Substitutions in a nanobody modelled against a Sphingobacterium acetyltransferase

The starting design was a nanobody (VHH) that sat across a helix and a neighbouring strand of a GCN5 family acetyltransferase from Sphingobacterium. Every structure and every change in binding described here was a computational prediction, and none was tested by experiment. Residues are numbered sequentially along each chain, not by an antibody scheme.

Target sequence, possibly a single domain of the protein: MLQYLTDDQIKAKLRLGKSEEQWLGYVQEDDYIILKWLRIDREEDKSFSVVYFESFDEGNEDFMDIYAFSLVDPDKPFGVIHIFPGIVDALEFANFTYKASSHRYISAGMIQEEYRDYMER

Starting nanobody sequence: QVQLVESGGGLVQPGGRLRLSCAASGFDFSEAYLQWYRQSPGTERELVAAILGSGSLTDYGDSVKGRFTISRDNAKTTVYLEMNSLKPEDTATYYCSAADPEGQYWGRGTQVTVSS

Predicted structure:
Amino acid sequence: MLQYLTDDQIKAKLRLGKSEEQWLGYVQEDDYIILKWLRIDREEDKSFSVVYFESFDEGNEDFMDIYAFSLVDPDKPFGVIHIFPGIVDALEFANFTYKASSHRYISAGMIQEEYRDYMER
Amino acid sequence: QVQLVESGGGLVQPGGRLRLSCAASGFDFSEAYLQWYRQSPGTERELVAAILGSGSLTDYGDSVKGRFTISRDNAKTTVYLEMNSLKPEDTATYYCSAADPEGQYWGRGTQVTVSS
Repeated sequence: MLQYLTDDQIKAKLRLGKSEEQWLGYVQEDDYIILKWLRIDREEDKSFSVVYFESFDEGNEDFMDIYAFSLVDPDKPFGVIHIFPGIVDALEFANFTYKASSHRYISAGMIQEEYRDYMER
Repeated sequence: QVQLVESGGGLVQPGGRLRLSCAASGFDFSEAYLQWYRQSPGTERELVAAILGSGSLTDYGDSVKGRFTISRDNAKTTVYLEMNSLKPEDTATYYCSAADPEGQYWGRGTQVTVSS
């Protein structure tokens, strides 16, 4: 069962170097679906990255590892990366730029539960 | 084709003021997250100020709060940094930065030197 982090948990975990993720939804194209999500990491230099992913929906009932799906832009094999010196800057950027909600962050790795829920829709 | 051009830097005495400008082109300025960073030799870049596309949310580094003001003019696609009560510690190269869904872009920088 998915458990969304509180604002205090988000900041505390990021200060400890624990990554957070958020499912942002999907876009239906004619022949394929694009999945959208992001991750926030603390970097070794104590800065914070916001990494935005757009991947093809390549899953099925036998393969739900969203981290293994092909990214839409081959020139950005690690996603679209932005670096910020502070947690608040990273969170505000994610909200403004990618419409991330402060109420729908999850621990890294749990994004596959969002994908499972999406698959069962 | 993204271009960010800073201007307004220079030499100023302690307690003085300067206004930096950053003229932008080649992206959707009204939707961009705009920032000023600075860097002194031998240090890492630090955030000075940031302003969201709407202009309604601003953020400042602790060392400049109350002394510096970021603003934007969407019609001129320009972001400003008004610097007051300048100190020798503010001496740095100041960089304009813009971030949008596709990436983060940087200007060449403008030098600010605070010295008697």

On the helical side, binder Y33 in CDR1 lay against target F84 and F93, while L52 in CDR2 rested on target F96. Binder D59 sat near two like charges, target D89 and E92, and the framework residues Y37 and L47 covered target P85. In CDR3, A99 met target F93, P101 lay on target T97 and Y98, and E102 formed a salt bridge with target K76. Hydrogen bonds involving backbone atoms tied this loop to target K76, H82, I83 and Y98. Each design was made from, and compared with, the best one so far, called the reference. Substitutions always refer to the binder.

The first design carried E31I/Y33Q/L52F/G103R, and its computed binding fell sharply. It had no reliable pose, so only the former contacts could be examined. Y33Q removed the ring that had lain on target F84 and F93, while E31I and L52F altered the residues beside target F96. G103R put a long, charged side chain where glycine had made a backbone hydrogen bond with target H82. Lost aromatic packing or crowding at the strand could each have contributed.

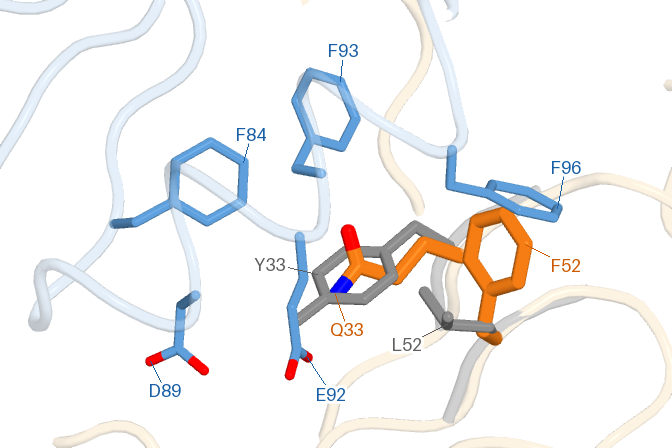
Y33Q and L52F are shown on the earlier design's pose near target F84, F93 and F96, with old side chains gray, new ones orange and target residues blue. In every panel, a dashed line is a polar contact in that particular model; a bond that most other predictions lack is treated as absent in the text.

With Y33F/G53P, computed binding went down. Phenylalanine kept the ring that had met target F84 and F93 but lacked the hydroxyl, and proline restricted the CDR2 backbone where glycine had grazed target F96. The variant could not be placed with confidence, and the old contacts did not explain the decline.

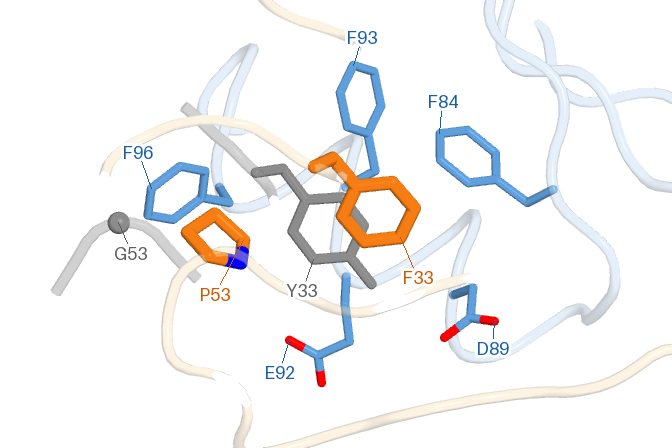
Y33F and G53P are shown with target F84, D89, E92, F93 and F96.

D59K/P101T also lowered computed binding. Lysine would in principle have relieved the repulsion between binder D59 and target D89 and E92. Threonine, however, replaced a proline that lay on target T97 and Y98 and may have held its own backbone in position to bond with Y98. No dependable pose emerged to separate these effects.

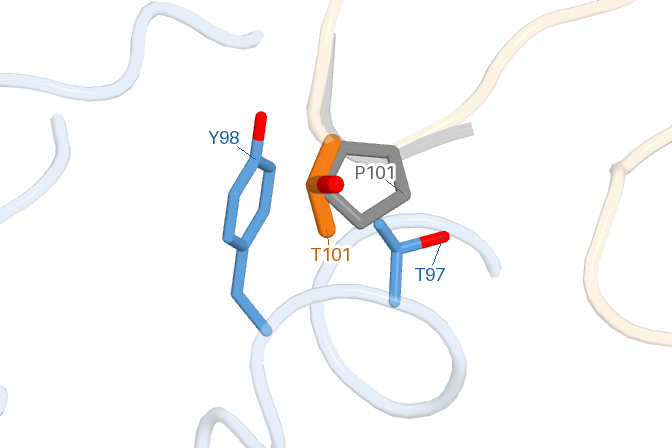
P101T is shown beside target T97 and Y98.

The next design, Q35W/D100N/P101Y/Q104F, produced a large drop in computed binding. Tryptophan replaced a CDR1 glutamine that had only just reached target F84. The other substitutions rewrote CDR3 residues bonded to target H82, Y98 and I83, and phenylalanine had no side-chain donor to replace the bond from binder Q104 to the I83 backbone. The complex was too uncertain to inspect, but so much added bulk may have been hard to accommodate.

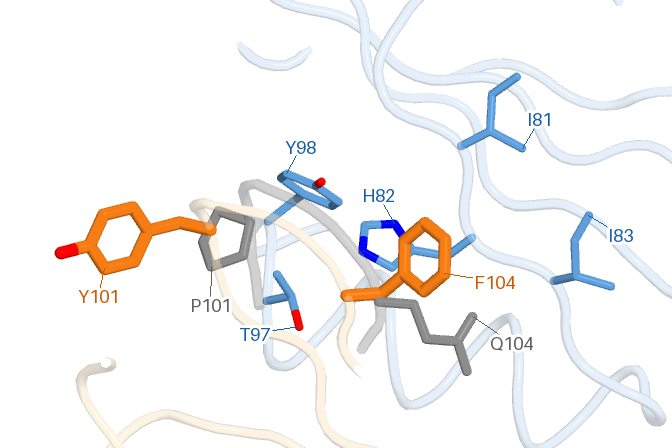
Q104F and P101Y are laid onto the earlier design's pose, with target I81, H82, I83, T97 and Y98.

Computed binding declined with G53L/G103E. Both substitutions added sizeable side chains where there had been none, one beside target F96 and the other at the backbone bond to target H82. Crowding or a changed loop shape was plausible, although no trustworthy pose was available to show either.

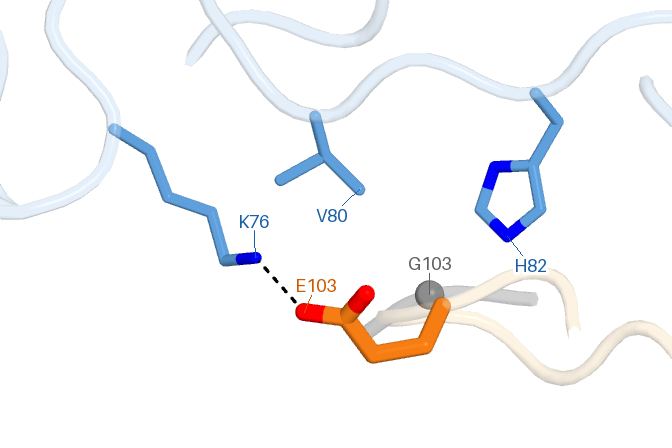
G103E is shown near target K76, V80 and H82.

E31L/D59T left computed binding essentially unchanged. Leucine touched target F96 as lightly as glutamate had. Threonine removed the like charge near target D89 and E92 but made only marginal contact with D89, which suggested that this repulsion was not a major limitation. The starting design remained the reference.

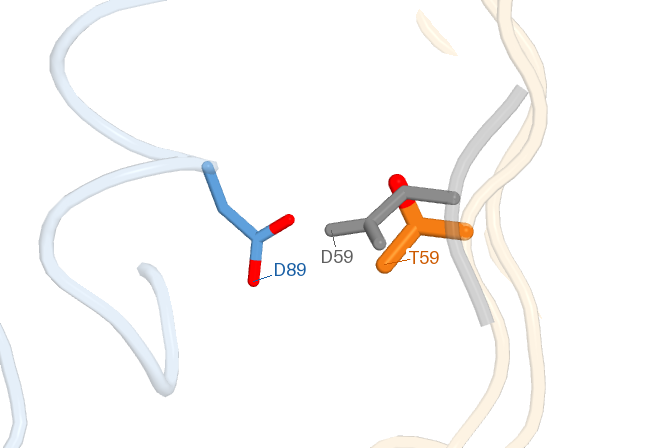
D59T is shown next to target D89.

For P101E/Q104N, computed binding went down. Glutamate replaced the rigid, nonpolar ring on target T97 and Y98 with a flexible charge. Asparagine retained the amide of binder Q104 but, being one carbon shorter, may not have reached the backbone of target I83. Both readings were tentative because the pose was unresolved.

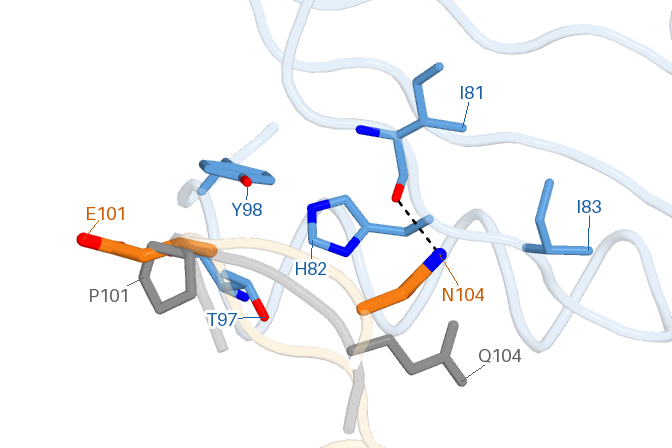
P101E and Q104N are shown with target I81, H82, I83, T97 and Y98.

Y33W/Q35I held computed binding about level. Tryptophan kept the contact with target F93 and lay against D89 and E92, but gave up the packing that tyrosine had made on F84. Isoleucine, like glutamine before it, only brushed target F84. The larger ring thus appeared to exchange one contact for others without net benefit, and the pair was not retained.

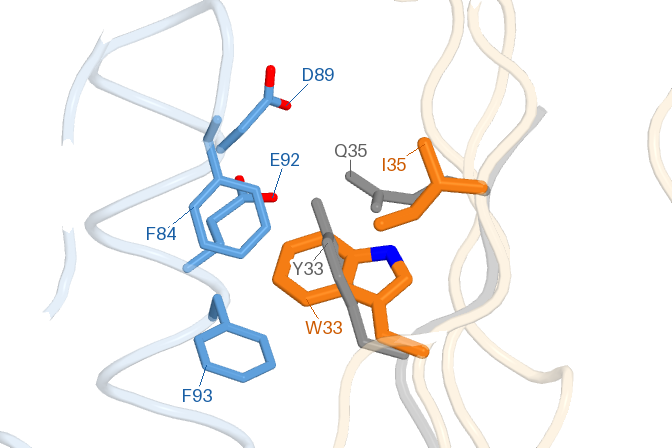
Y33W and Q35I are shown with target F84, D89, E92 and F93.

Q35I/A99S raised computed binding. With tyrosine at binder position 33, isoleucine now packed against target F84, a nonpolar surface suited to its branched side chain. Serine preserved the contact of alanine with target F93 while adding a small polar group, and binder Y37 gained a hydrogen bond to the backbone of target I83. A closer fit around target F84 was a reasonable explanation, though neither substitution was tested alone. This design became the reference.

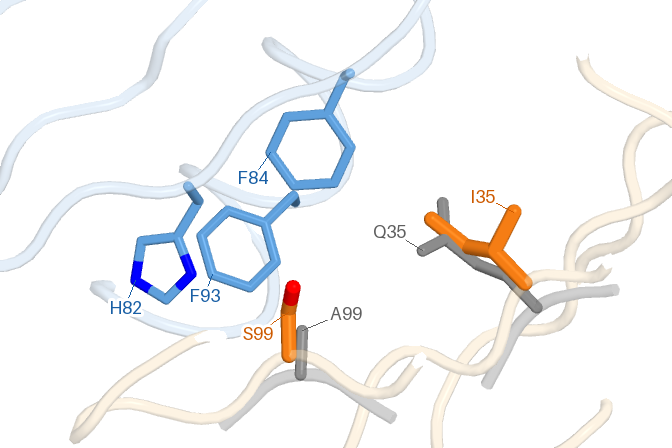
A99S and Q35I are shown with target H82, F84 and F93.

Adding E31D/S54D/D59Q/S99D brought computed binding down. Positions 31 and 54 still barely reached target F96, and glutamine at 59 removed a like charge while only skimming target V88, D89 and E92. Aspartate at 99 bonded to target H82 and lay against F84 as well as F93. However, binder Y37 lost its bond to target I83, and binder Q104 no longer packed on H82. The cost of holding a charge against aromatic rings, together with these losses, may have outweighed the new contacts.

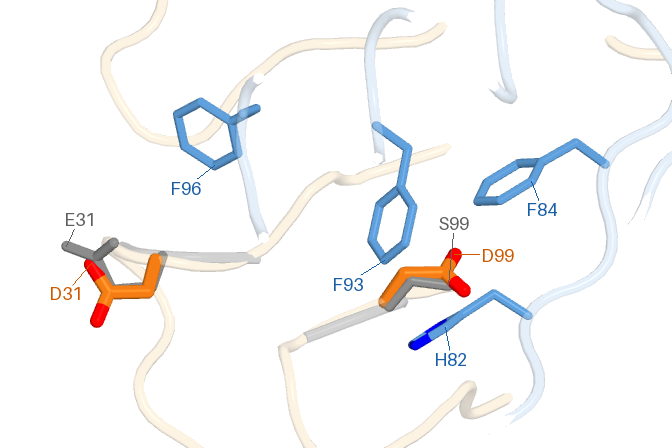
S99D and E31D are shown with target H82, F84, F93 and F96.

A steep fall in computed binding followed S99T/G103N. Threonine added a methyl branch where serine met target F93, and asparagine replaced a glycine that, in this reference, lay lightly against target V80 and H82. The variant had no credible pose. Limited room between CDR3 and the target was one possible cause.

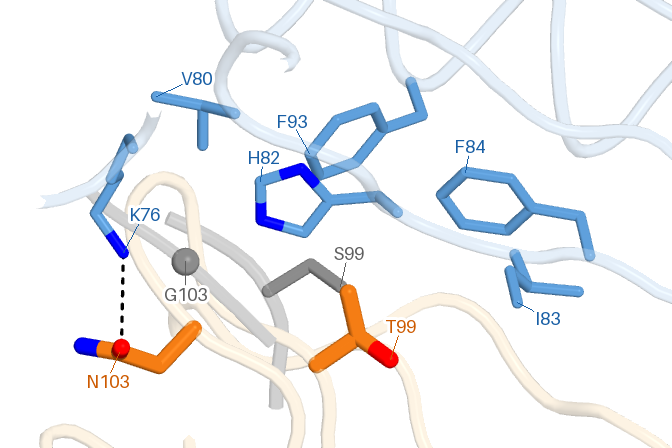
S99T and G103N are shown with target K76, V80, H82, I83, F84 and F93.

Y33G/D100Y/G103R/Q104E likewise sent computed binding far down. Glycine deleted the ring on target F84 and F93, along with the hydrogen bond that binder Y33 made to target D89 in this reference. Large side chains arrived at positions 100 and 103, where contact had been light, and glutamate could not donate the bond that binder Q104 had made to the backbone of target I83. With no settled pose, the loss could not be apportioned.

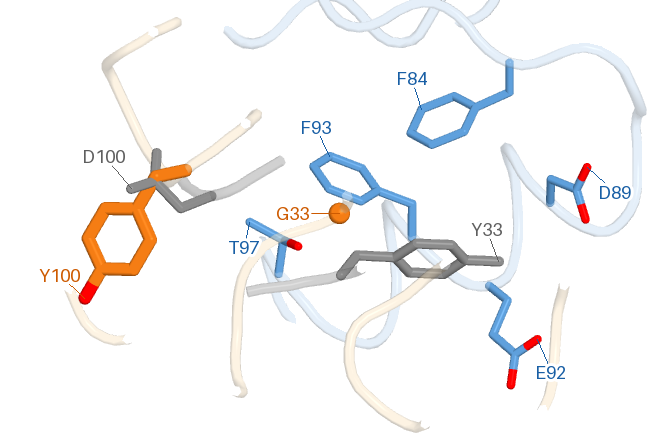
Y33G and D100Y are shown with target F84, D89, E92, F93 and T97.

Under Y33F/Q104N, computed binding dropped markedly. Phenylalanine could not maintain the hydrogen bond to target D89, and asparagine shortened a side chain that had packed on target H82 and I83 and bonded to the I83 backbone. The placement was again uncertain. Q104N had now appeared in two weaker designs, consistent with a need for the reach of glutamine, although it had a partner each time.

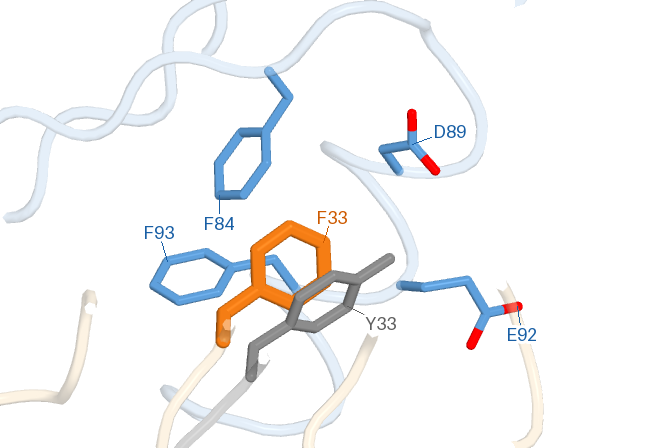
Y33F is shown with target F84, D89, E92 and F93.

Computed binding went up with Y33F/L52N/G53P/S56T. Phenylalanine lost the bond to target D89 but kept F84 and F93 and extended to E92 and F96. Asparagine gave up the contact of leucine with target F96 and barely met E92, while proline took over the packing on F96. Position 56 had no stable target contact before or after. In the framework, binder L47 gained contact with target S47 and I83, and binder A50 met target P85 as binder Y37 left it.

Y33F/G53P had lowered computed binding in the starting design, so its effect evidently depended on its surroundings. The smaller residue at 52 may have made room for both rings at target F96, or the earlier Q35I/A99S may have prepared the fit. All four substitutions passed into the new reference.

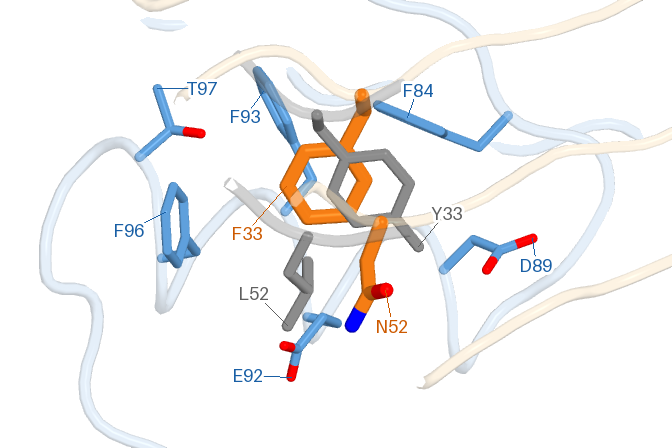
Y33F and L52N are shown with target F84, D89, E92, F93, F96 and T97.

P53R/D100Q reduced computed binding severely. Arginine still lay on target F96, and binder N52 gained packing on target E92. Glutamine, like aspartate, touched the target only lightly, but the hydrogen bond that neighbouring S99 made to target H82 in this reference disappeared. Losing that bond and the rigidity of proline may have mattered, although the modest contact changes did not account for so large a fall.

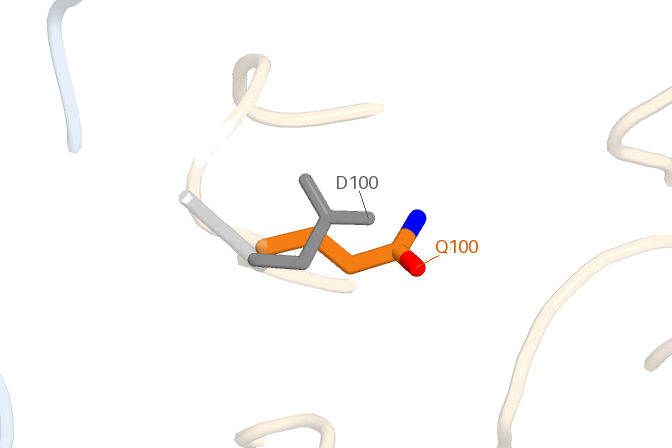
D100Q is shown, with no target residue close enough to be drawn.

E31I/G103A increased computed binding, and both substitutions were retained. Isoleucine remained at the edge of target F96, while alanine kept the light contacts of glycine with target V80 and H82 and just reached K76. These contacts offered little explanation. Removing a charge near target F96 or steadying CDR3 with a small methyl group might have helped, though the earlier E31L design had brought no gain.

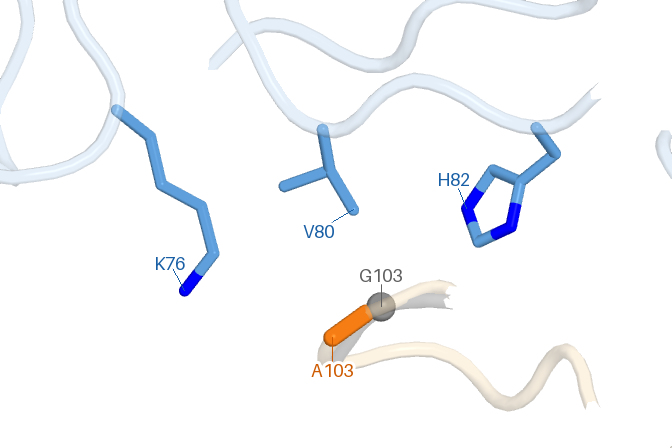
G103A is shown near target K76, V80 and H82.

This last design was the best overall, carrying E31I/Y33F/Q35I/L52N/G53P/S56T/A99S/G103A. Its computed binding was far above that of the starting design, and its interface was predicted with moderate confidence.

Final nanobody sequence: QVQLVESGGGLVQPGGRLRLSCAASGFDFSIAFLIWYRQSPGTERELVAAINPSGTLTDYGDSVKGRFTISRDNAKTTVYLEMNSLKPEDTATYYCSASDPEAQYWGRGTQVTVSS

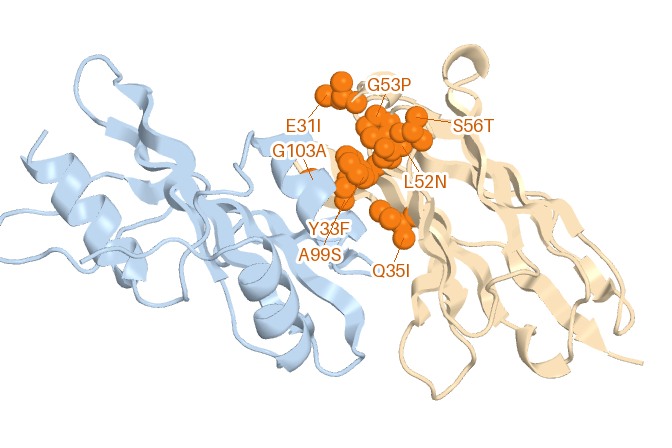
The final complex is shown with the target pale blue, the binder pale orange and the side chains that differ from the start as orange spheres.

The predictions favored compact, nonpolar cover for the aromatic patch of target F84, F93 and F96, supplied by an aromatic ring at binder position 33, isoleucine at 35 and proline at 53 alongside asparagine at 52. Binder L47 and A50 covered target P85, and L57 lay on target V88 and E92. In CDR3, they favored a small serine at 99 bonded to target H82, proline at 101 against T97 and Y98, and glutamine at 104 reaching the I83 backbone, while E102 kept a backbone bond to K76. Designs fared worse when they removed the ring at 33, replaced P101 or Q104, put a larger or charged residue at 99, or went beyond alanine at 103. No design that removed the like charge at binder position 59 improved computed binding. Because substitutions always came in groups, these preferences applied most securely in the combinations modelled.